Interviewer: What surface does the binder cover on this target, an anti-sigma factor antagonist from a Bacteroidota bacterium?

The target sequence is MSFNPDLNMTYSQEQHGKVLVFRLEGSLMGDTTQQQFKETLLRLLDAGQKNFILDMSAVRNVNSSGLGSLITLFSRTRSAGGEFILAALPANVRNLLHITRLDTVFTIKESVAEALQSVQ

The starting minibinder, 78 residues long, is SLEKLKSLISQAAAVEDEEEFQRIVDKAVDERERLFRERGLPVELGNRRFQKKIIEGEGDLQENIVSALLDNLEYLQQ

Predicted complex (target, then binder):
Amino acid sequence: MSFNPDLNMTYSQEQHGKVLVFRLEGSLMGDTTQQQFKETLLRLLDAGQKNFILDMSAVRNVNSSGLGSLITLFSRTRSAGGEFILAALPANVRNLLHITRLDTVFTIKESVAEALQSVQ
Amino acid sequence: SLEKLKSLISQAAAVEDEEEFQRIVDKAVDERERLFRERGLPVELGNRRFQKKIIEGEGDLQENIVSALLDNLEYLQQ
């Protein structure tokens, strides 16, 4: 099936010094691309990458599978001594993190620029 | 008592409007946190159980959230 942004995600990446910025689009609903994204970041951690920023400004929806992937990536990055930052959360994602109290777990910045400043 | 929490969970299970659902859940989580503090239980324990149930749930997101609130209630009843 073709890309459906209400059910599927895509992503791209940009290197900013020692920080890797991923721009996510669509929905974190447990599709194949979400699993590939998760595995890509885990491989990068194993290879020594320490700092990730997720630009979430184009994310539409997140379900339980999406939350689980974000928690895994956050936990693994922090265990490796790095930073994993969620940036530019749309209101519905911010509300979801609030009612689940995951907003107290994640590092959240209002913009990618702000997130880049916080990591150096 | 657990009656306020039980009432909030029942309301969350019955409501269809997403915005109202979120407001009710927020109040339910606040009440659960209050109950944990009242009983000398770590609030973080309640949060972790809640989050785990949401992530591991087999239903849609709202169903998983209601189920996670019920898990917190059951824990408090022990």

Designer: It covers a largely helical patch. The target's Gly68, Ile71, Leu96, Ile99, Thr100 and Leu102 offer nonpolar contact, while Ser64 and His98 form hydrogen bonds. The target's Arg101, in a loop, makes salt bridges with the binder's Asp26, Asp30 and Glu33. Every structure and outcome here is a computed prediction, and none is measured.

Interviewer: Each step mutates the incumbent, the best binder so far. Is Leu61Ala a gain or a loss?

Designer: A large predicted loss. Leu61, in the binder's fourth helix, rests against the target's Leu96. With alanine, no reliable binding arrangement emerges, perhaps because a methyl group leaves too much space unfilled.

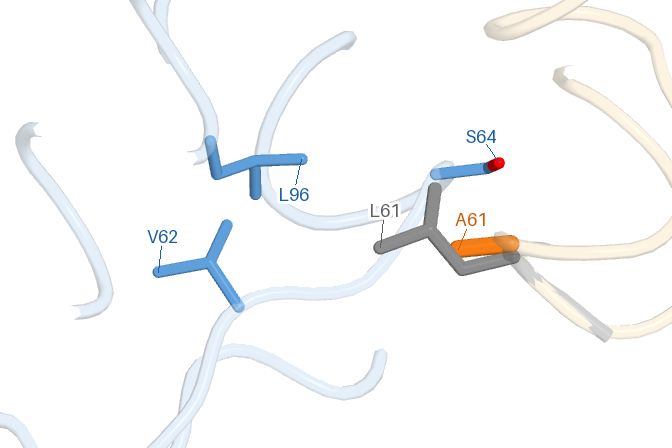
Leu61Ala is overlaid on the earlier pose near the target's Val62, Ser64 and Leu96, with the old side chain gray, the new one orange and target residues blue. In every panel, a dashed line is a polar contact in that particular model; the description keeps to bonds found in a majority of the models.

Interviewer: How does Gln22Leu rank against the incumbent?

Designer: Far below it in the predictions. In the binder's second helix, leucine touches the target's Ile99 just as glutamine does, so the greasier side chain finds no new partner. The binder's Asp26 loses its hydrogen bond to His98 and its Gln51 gains one to the Arg101 backbone, an exchange that hardly explains so large a drop.

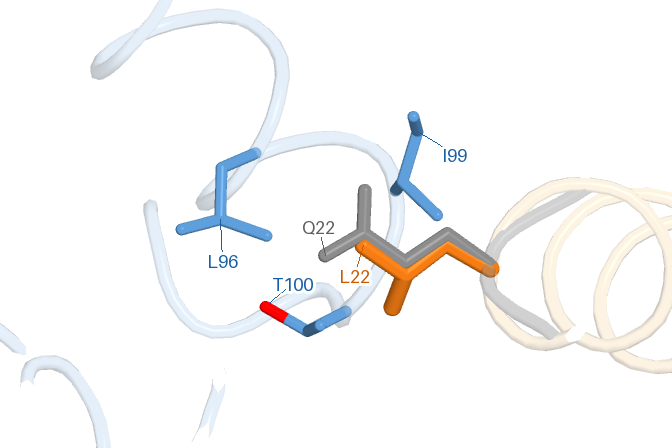
Gln22Leu is shown in the new pose beside the target's Leu96, Ile99 and Thr100.

Interviewer: If the binder carries Leu61Val, does binding strengthen?

Designer: No, it is predicted to weaken. Valine trades the target's Leu96 for Ser64 and Leu67, and the binder's Gln51 again bonds to the Arg101 backbone. Valine is shorter than leucine and less comfortable in a helix, and either could matter. The starting design remains the incumbent.

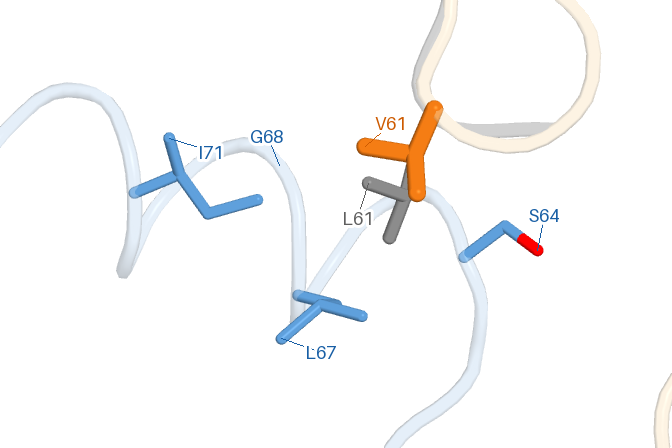
Leu61Val is shown in the new pose with the target's Ser64, Leu67, Gly68 and Ile71.

Interviewer: I only want mutations that improve binding. Does Gln22Phe qualify?

Designer: It does: predicted binding rises greatly, and this becomes the incumbent. The ring leaves the target's Ile99 for Ser64 and Leu96, and the binder shifts. Its Glu18 now meets the target's Asn63 and hydrogen-bonds to Ser64, backbone included. In exchange, the binder's Asp26 gives up its bonds to His98 and Arg101, and its Gln51 releases the Thr100 backbone. I infer that a broad aromatic face supports a better seating of the second helix.

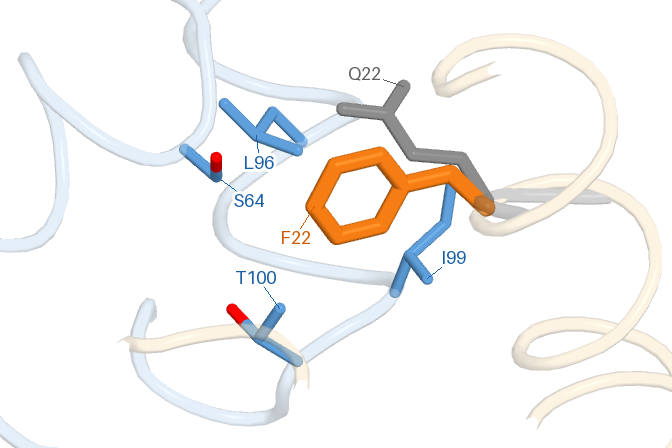
Gln22Phe is shown in the new pose among the target's Ser64, Leu96, Ile99 and Thr100.

Interviewer: Does adding Val25Phe make it a weaker binder?

Designer: Yes, much weaker in the model. Val25, about a helical turn from Phe22, sits against the target's Ile99. The new ring also reaches Thr100, but the binder's Phe22 loses Leu96, its Asp26 loses Ile99 and its Asn47 loses Arg101. The bulk probably pushes its neighbors off their partners.

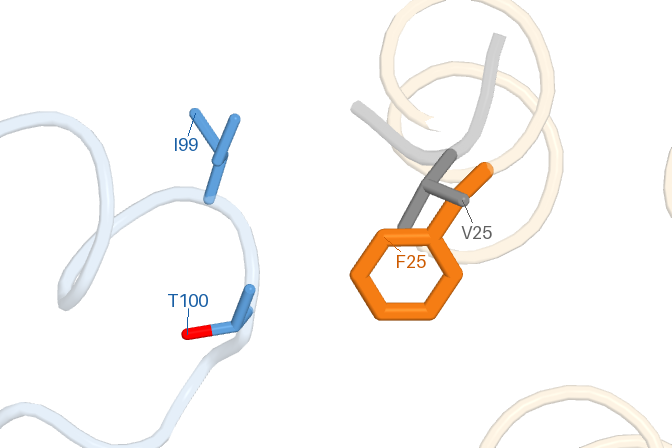
Val25Phe is shown beside the target's Ile99 and Thr100.

Interviewer: After Asn47Phe, does the binder hold on more or less tightly?

Designer: Far less tightly, by prediction. Asn47, in the third helix, lies against the target's Arg101. Phenylalanine keeps that contact and adds Thr104, and the binder's Asp26 regains its salt bridge. However, the binder's Phe50 moves from Thr100 to Arg101, and its Ile55 comes off Ile71. A ring can stack with arginine, but here it seems to cost packing further along the helix.

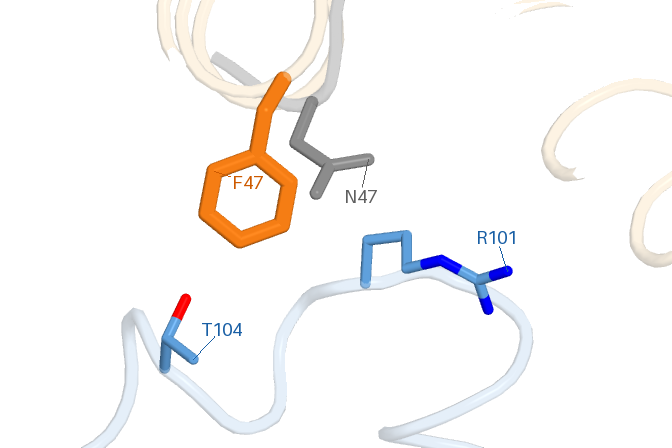
Asn47Phe is shown with the target's Arg101 and Thr104.

Interviewer: Is Val25Arg a gain or a loss?

Designer: A heavy loss in the calculation, with no trustworthy placement of the binder. Valine's nonpolar contact with the target's Ile99 gives way to a long, positive side chain near the target's Arg101. Repulsion may contribute, though the phenylalanine result suggests that size alone is a problem here.

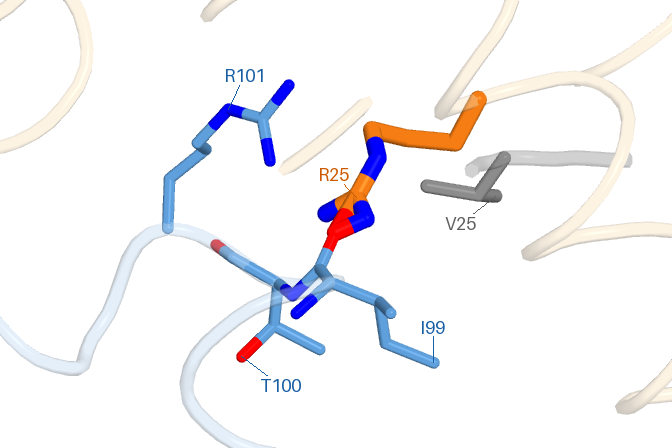
Val25Arg is shown near the target's Ile99, Thr100 and Arg101.

Interviewer: Where does Glu18Thr rank?

Designer: Below the incumbent, as modelled. Near the start of the second helix, threonine still touches the target's Asn63 but loses glutamate's hydrogen bonds to Ser64. The binder's Gln62 bonds to that serine instead, apparently without making up for the missing carboxylate.

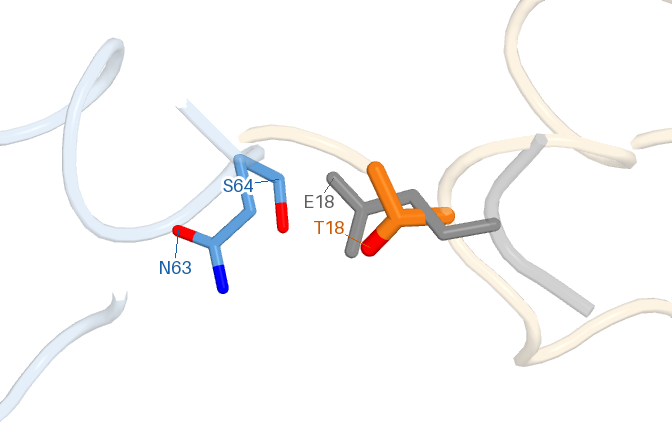
Glu18Thr is shown beside the target's Asn63 and Ser64.

Interviewer: Would Gln51Ser strengthen binding?

Designer: No, binding is expected to weaken. From the third helix, Gln51 hydrogen-bonds to the target's Thr104 and Arg101 backbone, and leans on Val105. Serine only grazes this region, presumably too short to bridge it. The binder's Asn47 gains a hydrogen bond to Arg101, but its Asp30 loses the salt bridge.

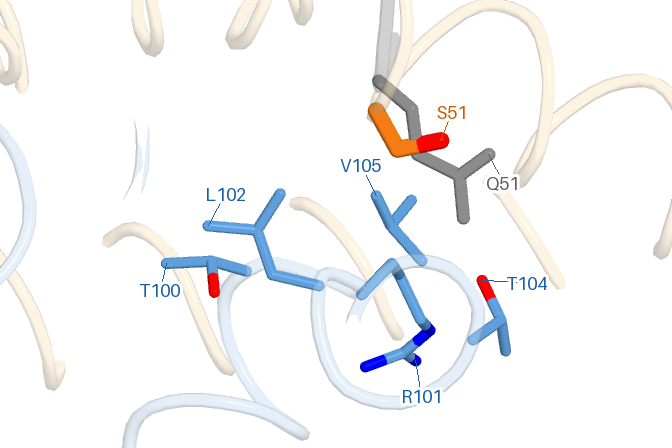
Gln51Ser is shown with the target's Thr100, Arg101, Leu102, Thr104 and Val105.

Interviewer: Does Glu18Tyr count as an improvement?

Designer: No, predicted binding falls sharply. Tyrosine has no lasting contact with the target, so the bonds to Ser64 disappear. The binder shifts, its Phe22 leaving Ser64 and meeting Ile99, and its Asp26 bonding to His98 as at the start. This suggests that the ring at 22 needs an acidic partner at 18 to hold its seating.

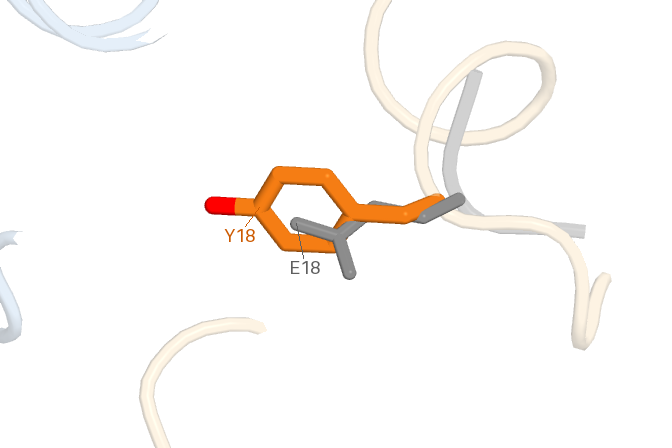
Glu18Tyr is shown in the new pose, with no target residue close enough to draw.

Interviewer: Does Ile54Ala weaken the binder?

Designer: Yes, greatly, the model says. In the incumbent, this third-helix isoleucine only brushes the target's Ile71, Thr100 and Leu102, and alanine loses touch altogether. Such light contacts don't explain the size of the loss. Isoleucine may also support the binder's own packing.

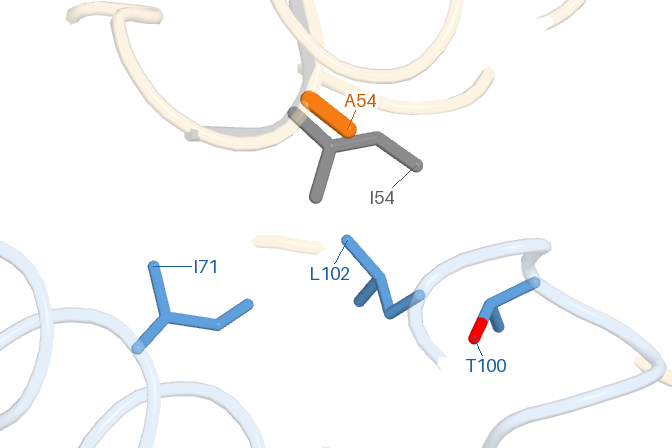
Ile54Ala is shown near the target's Ile71, Thr100 and Leu102.

Interviewer: Is the grip tighter or looser after Leu61Phe?

Designer: Apparently neither: predicted binding is about the same, so leucine stays. Leu61 now contacts the target's Ser64 and Leu67, and phenylalanine extends that to Gly68, Thr100 and Leu102. Meanwhile the binder's Phe22 loses Ser64, which may offset the extra coverage. This position seems to tolerate growth better than shrinkage.

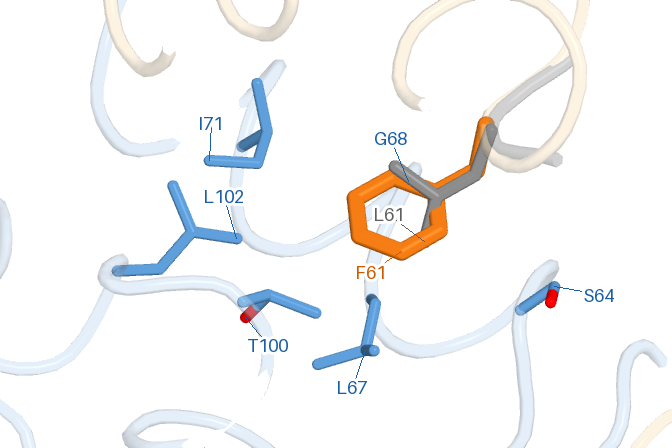
Leu61Phe is shown among the target's Ser64, Leu67, Gly68, Ile71, Thr100 and Leu102.

Interviewer: Is Ile65Met a gain or a loss?

Designer: A predicted loss. In the fourth helix, isoleucine just skims the target's Thr100, whereas methionine sits firmly against it. The contacts don't account for the decline, though a flexible side chain may brace the binder less well than a branched one.

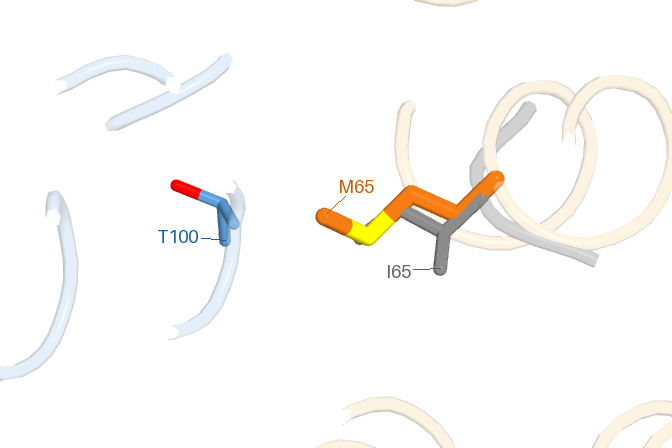
Ile65Met is shown beside the target's Thr100.

Interviewer: How does Glu18Asp compare with the incumbent?

Designer: It ranks above it in the predictions and takes over, with Phe22 carried along. Aspartate keeps the contact with the target's Asn63 and the hydrogen bonds to Ser64, while the binder's Leu61 gains Ile71. Ser64 lies at the start of a target helix, where exposed backbone amides welcome a negative charge. The shorter side chain plausibly delivers that charge with less flexibility to lose.

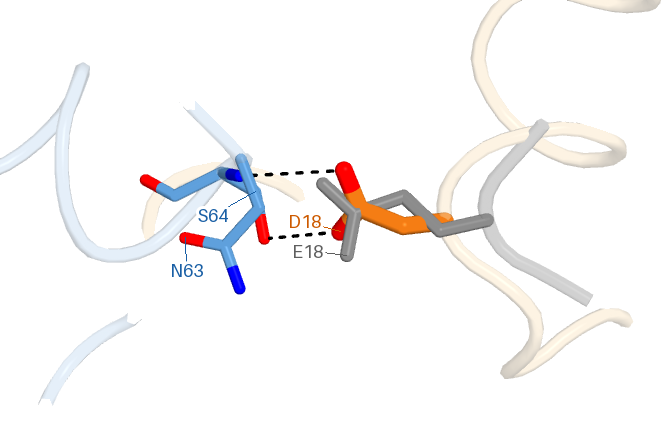
Glu18Asp is shown with the target's Asn63 and Ser64.

Interviewer: With Phe22Val, does binding get stronger?

Designer: No, it is computed to weaken severely. The ring lies across the target's Ser64, Leu96 and Thr100, whereas valine meets Asn95 and Ile99. The binder shifts, and its Asp18 lets go of Asn63 and Ser64. Its Asp26 and Gln51 recover their starting bonds, but that seems poor compensation. As with leucine, being nonpolar is apparently not enough.

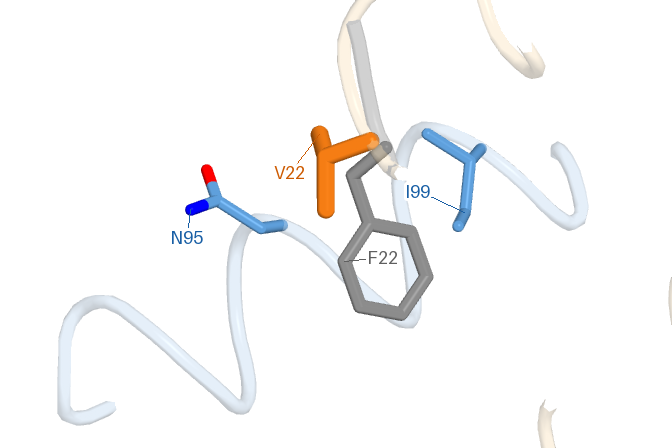
Phe22Val is shown in the new pose beside the target's Asn95 and Ile99.

Interviewer: Does Val15Thr qualify as an improvement?

Designer: No, predicted binding is essentially flat, and valine stays. This position is in a binder loop, and neither of these similarly shaped residues keeps in contact with the target.

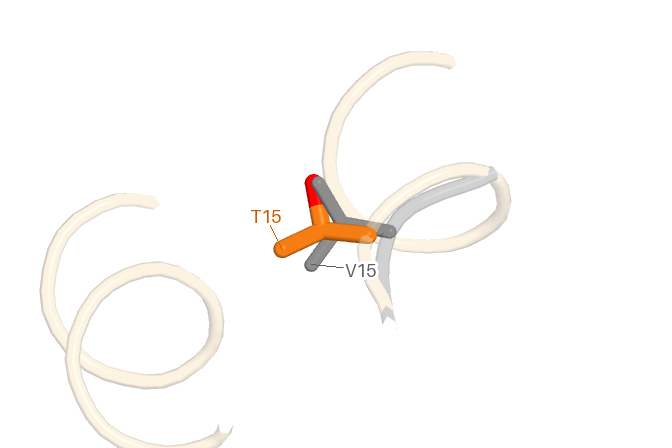
Val15Thr is shown with no target residue near enough to draw.

Interviewer: Is the binder weaker with Glu19Ala?

Designer: Not weaker, just about equivalent in the model, so the incumbent stands. Although Glu19 follows Asp18 in the second helix, neither it nor alanine engages the target steadily. Its charge appears dispensable.

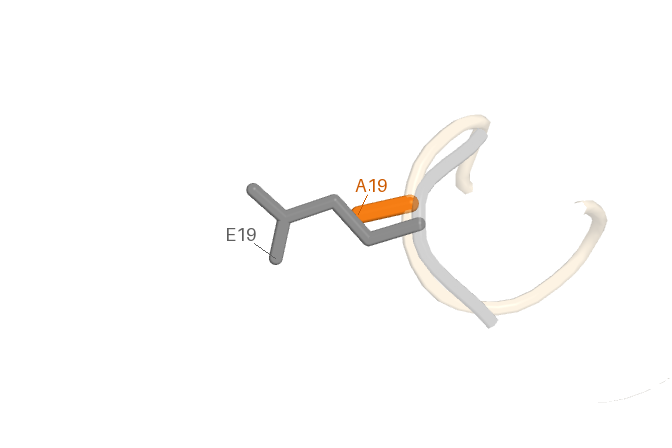
Glu19Ala is shown without any target residue in drawing range.

Interviewer: After Phe22Gln, is binding tighter or looser?

Designer: Much looser, by prediction. Restoring glutamine swaps the target's Ser64, Leu96 and Thr100 for Ile99. As with valine, the binder shifts, its Asp26 and Gln51 resume their old bonds, and its Asp18 detaches. The aspartate's hold therefore seems to depend on the ring.

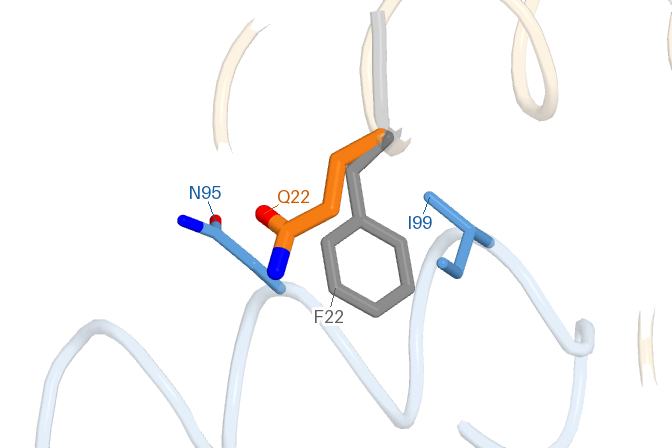
Phe22Gln is shown in the new pose near the target's Asn95 and Ile99.

Interviewer: Which design is best overall?

Designer: The one carrying Gln22Phe and Glu18Asp. It is predicted to bind far better than the start, with a confidently modelled interface.

Its sequence is SLEKLKSLISQAAAVEDDEEFFRIVDKAVDERERLFRERGLPVELGNRRFQKKIIEGEGDLQENIVSALLDNLEYLQQ

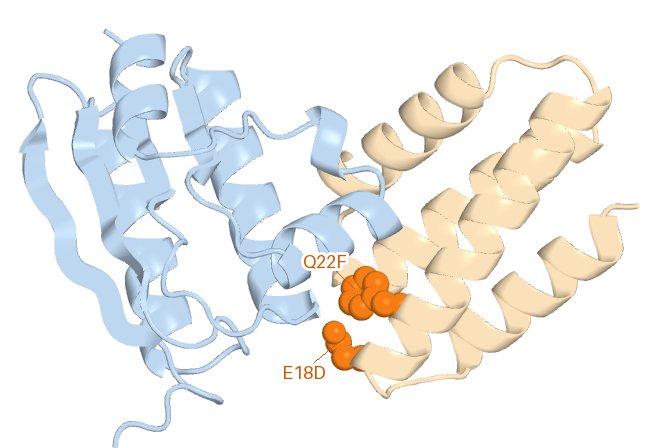
The whole final complex shows the target in pale blue and the binder in pale orange, with the Gln22Phe and Glu18Asp side chains as orange spheres.

Interviewer: What does this target want from a binder?

Designer: The predictions favor a cooperating pair: phenylalanine at binder position 22, covering the target's Ser64, Leu96 and Thr100, and a short acid at 18, bonding to Ser64. They also favor a compact valine at 25, a glutamine at 51 long enough to reach the target's Thr104 and Arg101 backbone, and a nonpolar residue at least as large as leucine at 61. The binder's Asp30 and Glu33 pair with Arg101, and its Phe50 and Ile55 add nonpolar contact, though none of these is tested by mutation.

The predictions favor keeping the binder's Ile54 and Ile65, however light their contacts. They argue against bulk at 25, a ring at 47, losing the acid at 18 and replacing the ring at 22, even when the change brings new contacts elsewhere.